Editing a nanobody against riboflavin synthase

The target was riboflavin synthase from a Marinimicrobia bacterium, the enzyme that catalyses the last step of riboflavin biosynthesis. The site combined strand residues with neighbouring loops and short helical stretches.

Target sequence: MFTGIVQGIGKIDSVKKCDKSIKLAVTAGSFLDGTSVGDSISINGVCLTVTSVDNKIFNADVVLETINKTNLKYLSVGDNVNLEKAMSASSRFDGHIVQGHIEGTGLVVKIIKEEENFIVKIKISDDLLKYCIHKGSIAINGVSLTIARIEENIIDIWIIPHTLSHTTFGLISTNDIVNIETDIIAKYVEKMLIKQK

Starting nanobody (VHH): QVQLQESGGGLVQAGGSLRLSCAASGITISNYKMAWYRQTPGKQRERIAIIYEFDRTDYVDSVKGRFTISRDDAKNTMYLQMNSLIPEDTAVYYCNLRFYEGGEQLEFWGRGTQVTVSS

Modelled complex:
């Protein structure tokens, strides 16, 4: 379980493609303090298991299903990624409930600079759009955000300066592919409505 | 067809300056993030500077404060101003452009330009 409150920005140290997986090495510095093999870390919103930790670098394996559903297949050495440690029993819910199970990707179609804020317009599929609501929560590259506007297949996300400086949203560009996880509450509501029919 | 062409490399004394240029054709660079990489003998290619939309930039620590990435949208050209050069800056420098199109991530490189810093 995660909150969508990013705790650090990692840098991809290596990407090794294997038969049905990708092995990632990520430089994360002091973010890794207290991290052990077997721990869960969110990388751009994707929950992965730590396979090794050495000096300020950790490794994780990405299986084929995750490769197919996420932007992790596009990672190259030197790329920046959002990092969050899995919640402990004493953790606070500062964002929303985030599983780290990416459902698909979105395309950044436009960025508008509004003083110190960005408005990021993201095109998403109909399958994801049905779980989106005005003022609802969404996780984008592992960042808990509020949907400011929905028009057709485009959602608008307002990004404040704190988020720009503490996440990879400070590096976001038009034509970027972003990982999407919709709010799990919407899926439970959908299941409940199907039962009433 | 997207093409990237570097220029401005050469031999320079320590403490000197160089300005690298990367001219782009087949694409309008103002809409894309672009980067400078360098490769020293025996090491992997390292991204040292990157420029995003709205002139946002980022640098590795080893060049921060000495190197400045910029671009001129009218000339469709990216630059790297390198000041206070040291022998450790000796490398082949590459410009890079990367973006998503049609279900694929596309990546383009220049041919590279040699920078040699003598003591």

All structures here were predicted, and every outcome was computed from them rather than measured. Numbering runs sequentially along each chain, with no antibody scheme. Edits always refer to the nanobody, and "the template" means the best design at that point.

1. With F54E/Q105L, recognition of the target was predicted to deteriorate sharply. In CDR2, F54 had rested against target I111, K113 and F118, while Q105 in CDR3 lay against target Y74. The mutant could not be placed reliably. A carboxylate probably suited the largely hydrophobic patch poorly, although either edit could have been responsible.

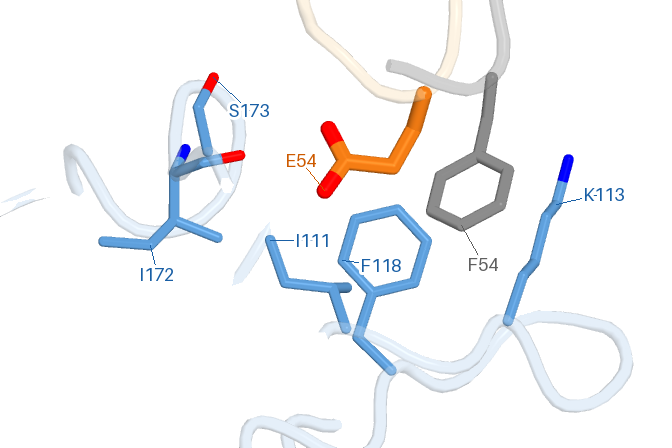
F54E laid onto the template's pose near target I111, K113 and F118, with the old side chain gray, the new one orange and target residues blue. Throughout, dashed lines are the polar contacts of just the one model drawn; only those that persist from model to model count as bonds in the text.

2. The nanobody bearing R56Y/R98G fell far short of the template in predicted binding. R56 in CDR2 had touched target F118 and hydrogen-bonded to the backbone of target G170 and I172. R98 in CDR3 had bonded to target S76 and paired with target D79. Both positive charges were removed together, and no trustworthy pose emerged.

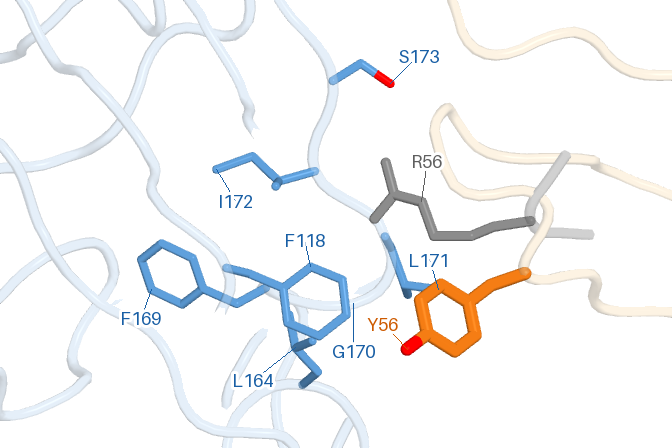
R56Y beside target F118, G170, L171 and I172.

3. The computed verdict on F99V/Y100F was improved binding, making this the new template. In CDR3, F99 had lacked a steady contact, and V99 only grazed target N175. F100 kept the tyrosine's packing on target Y74, L107 and I177, and its backbone gained a hydrogen bond to target N175. Nanobody Y32 also settled against that asparagine. The pair may have let the loop sit closer.

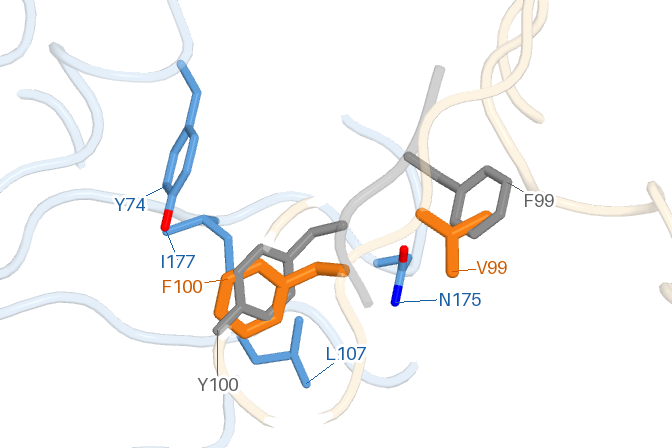
F99V/Y100F with target Y74, L107, N175 and I177.

4. One would expect the N31G mutant to bind more tightly than the template, and it was carried forward. This CDR1 position only brushed target S173 and T174, before and after. Elsewhere, nanobody D58 gained a salt bridge with target K11 and R56 packed against target G170, while E53 left target I111. Glycine's flexibility may have allowed a small adjustment of the pose.

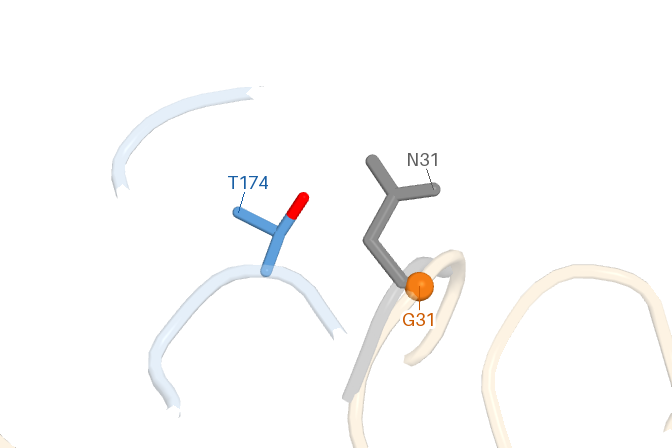
N31G next to target T174.

5. The nanobody was changed by R56W/Q105F, and severe impairment followed in the prediction. R56 had lain across target F118, G170 and L171 while bonding to the backbone, and Q105 had touched target Y74. The model found no convincing placement. Tryptophan probably could not reproduce arginine's reach to the backbone carbonyls, but F105 may also have contributed.

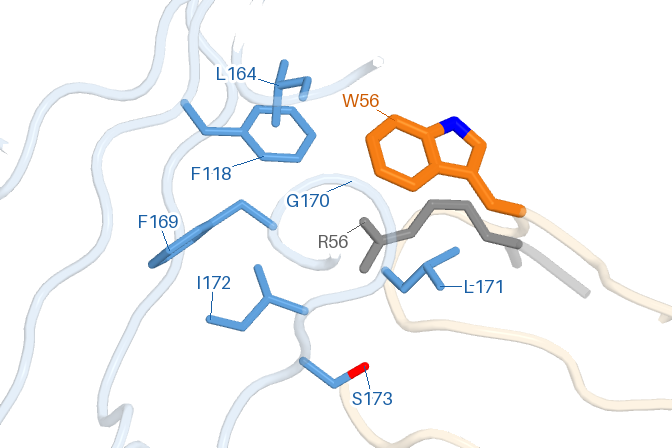
R56W near target F118, G170, L171 and I172.

6. The mutant bearing Y52W/D58E was modelled to engage the target far less tightly than the template. In CDR2, W52 still packed on target L171 as tyrosine had, but E58 lost aspartate's salt bridge to target K11. Nanobody E53 also lost its hold on target S173. Both replacements were larger and may have displaced the loop, even with the charge conserved.

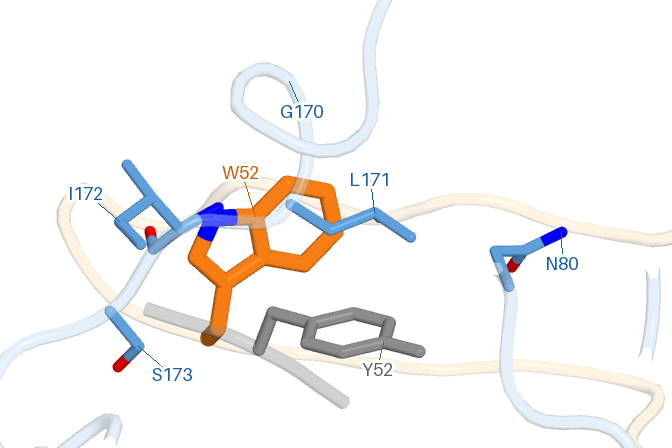
Y52W beside target N80, L171 and S173.

7. Making E53W/Q105L was predicted to weaken recognition greatly. Tryptophan in CDR2 added packing on target I111 and F118, but gave up glutamate's hydrogen bonds to target T174. Nanobody R56 also lost its bond to target I172, while L105 still touched target Y74. The extra hydrophobic contact apparently did not repay the lost polar bonds, though the edits were not separated.

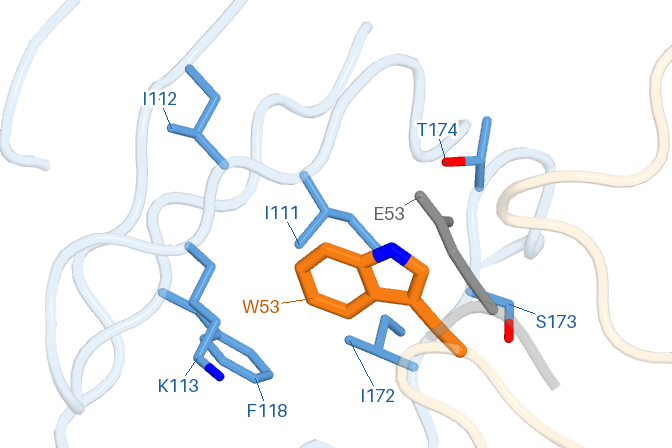
E53W among target I111, F118, S173 and T174.

8. The nanobody bearing F100Y performed about like the template in the prediction, and F100 stayed. The restored tyrosine kept the packing on target Y74 and I177 and the backbone bond to target N175, losing only the contact with target L107. The hydroxyl seemed to matter little, which suggested that F99V had supplied the gain in mutant 3.

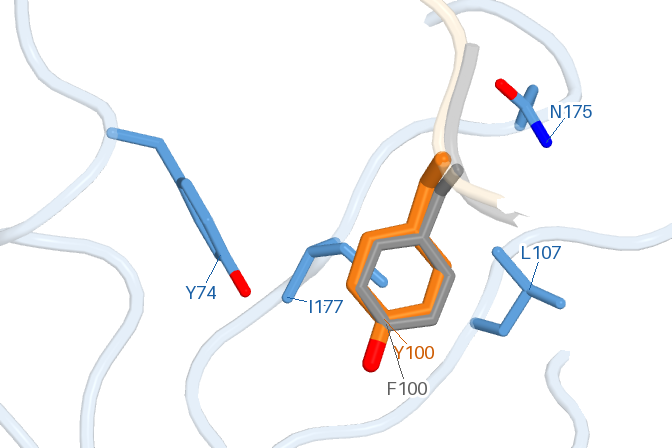
F100Y with target Y74, L107, N175 and I177.

9. For Y52G, the computed verdict was reduced binding. The ring's packing on target L171 vanished, and glycine merely skimmed target S173. Nanobody K33, R56 and D58 found new hydrogen bonds, but F100 lost its backbone bond to target N175. Those new bonds apparently could not make up for leaving the leucine without its aromatic partner.

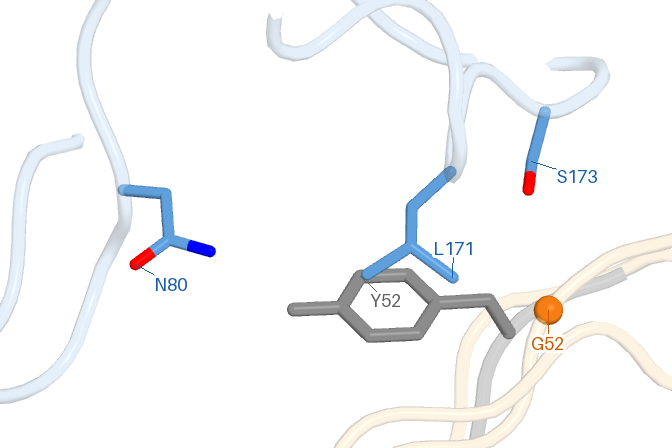
Y52G near target N80, L171 and S173.

10. The F54Y mutant would be expected to bind far more weakly than the template. Tyrosine retained the packing on target I111, K113 and F118 and added hydrogen bonds to the backbone of the first two. However, nanobody E53 lost its backbone bond to target S173. Accommodating the hydroxyl may have shifted CDR2, but the contacts did not explain so large a drop.

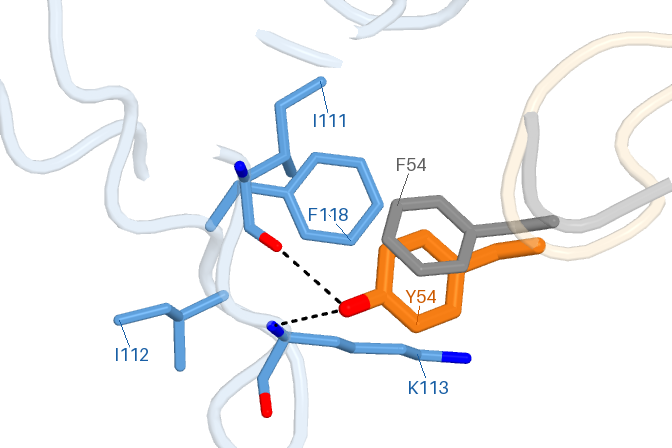
F54Y against target I111, K113 and F118.

11. The edits were R56T/R98Y, and what followed was a large predicted loss of binding. T56 scarcely reached target L171 and kept none of arginine's backbone bonds. Y98 lost the hydrogen bond to target S76 and sat only loosely beside it. Threonine was probably too short, although this mutant again removed both arginines at once.

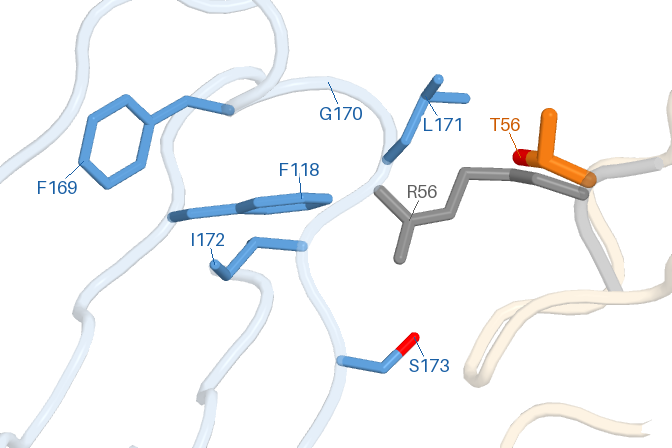
R56T beside target F118, G170, L171 and I172.

12. With Y32L/E107H, the nanobody was predicted to engage the target more tightly, and it became the template. L32 in CDR1 packed on target N175 as tyrosine had. In CDR3, E107 had made no steady contact, and H107 just brushed target S76. Nanobody Q105 gained a hydrogen bond to the backbone of target Y74, while R98 lost its bond to target S76. Removing a negative charge may have helped near target D79, but neither edit was tested alone.

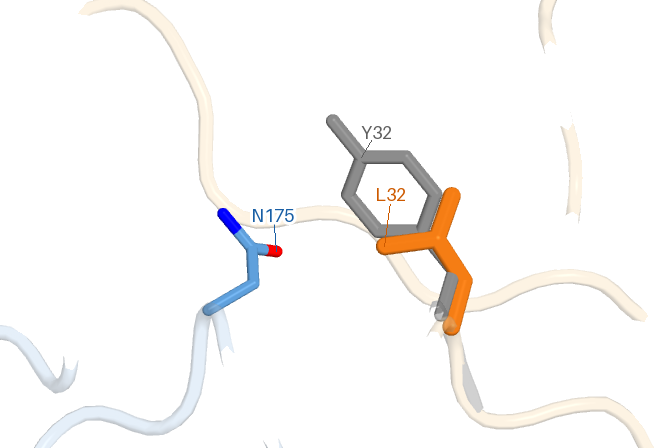
Y32L against target N175.

13. Under Y52E/R56P, modelled recognition deteriorated drastically. The template's Y52 had covered target L171, and R56 had gripped the backbone on either side of it. No dependable pose remained. Glutamate is a poor partner for leucine, and proline donates no hydrogen bonds and restricts the loop, so both were plausible causes.

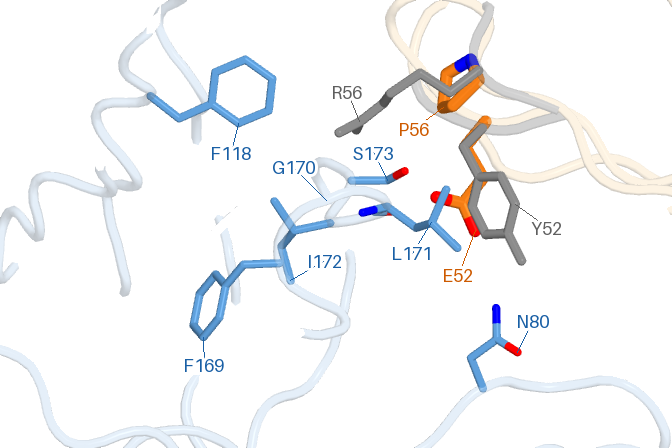
Y52E/R56P laid onto the template's pose near target F118, G170, L171 and I172.

14. The nanobody bearing D58P/F100N badly underperformed the template in predicted binding. P58 traded the salt bridge with target K11 for packing on target L171. N100 hydrogen-bonded to target N175 and still touched target I177, but left target Y74, as did the hydrogen bond from nanobody Q105. Losing the ring, the charge or both probably outweighed the new contacts.

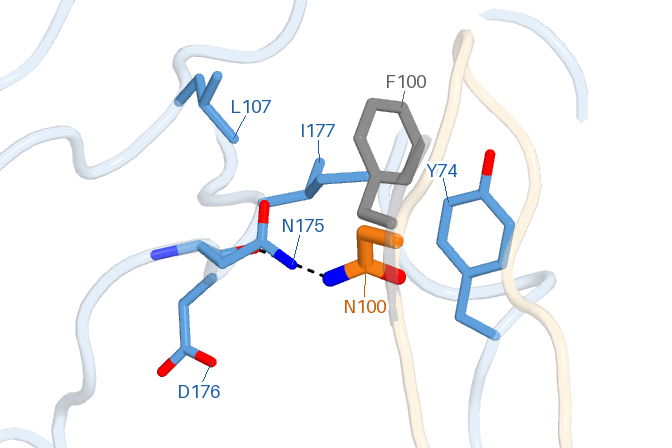
F100N with target Y74, N175 and I177.

15. The prediction for F54W was greatly reduced binding. Tryptophan packed on target I111 and F118 just as phenylalanine had, but nanobody L32, E53 and R56 lost contacts with target N175, S173 and G170, respectively. As with F54Y, a larger side chain seemed to unseat its neighbours.

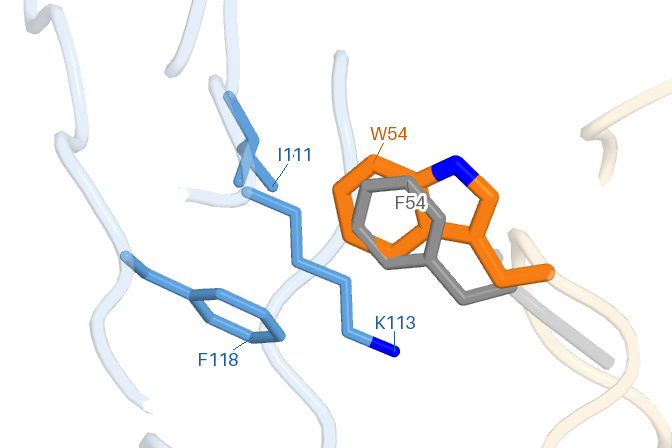
F54W against target I111, K113 and F118.

The best design was mutant 12, carrying N31G/Y32L/F99V/Y100F/E107H. It had a confidently modelled interface and was predicted to bind far better than the starting nanobody.

Final sequence: QVQLQESGGGLVQAGGSLRLSCAASGITISGLKMAWYRQTPGKQRERIAIIYEFDRTDYVDSVKGRFTISRDDAKNTMYLQMNSLIPEDTAVYYCNLRVFEGGEQLHFWGRGTQVTVSS

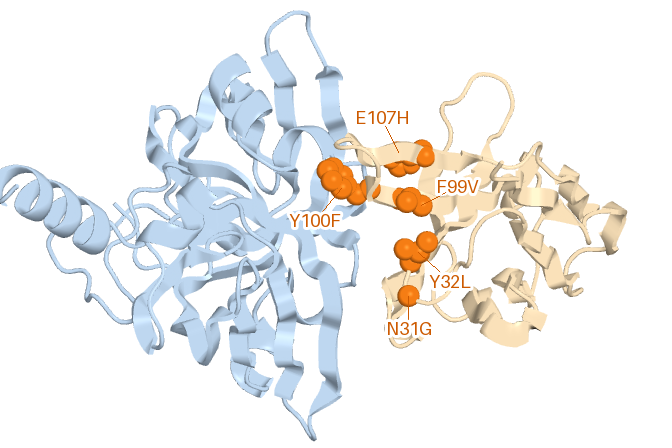
The final complex, with the target pale blue, the nanobody pale orange and side chains that differ from the start as orange spheres.

For this target, the predictions favored keeping CDR2 intact. That meant phenylalanine at 54 against target I111 and F118, and tyrosine at 52 over target L171. It also meant keeping E53 for hydrogen bonds to target S173 and T174, R56 for the backbone of target G170 and I172, and D58 opposite target K11, though these three were only changed alongside other edits.

Elsewhere, the predictions favored phenylalanine or tyrosine at 100 against target Y74 and I177, with Q105 bonding nearby. The final model also paired nanobody K33 with target D176, and both framework R47 and CDR3 R98 with target D79, so positive side chains appeared to suit those spots.

The predicted gains came from mutants with smaller side chains at the margins, at 31, 32 and 99. The changes to avoid were enlarging F54, stripping the ring from 52, and giving up established polar contacts for extra hydrophobic bulk.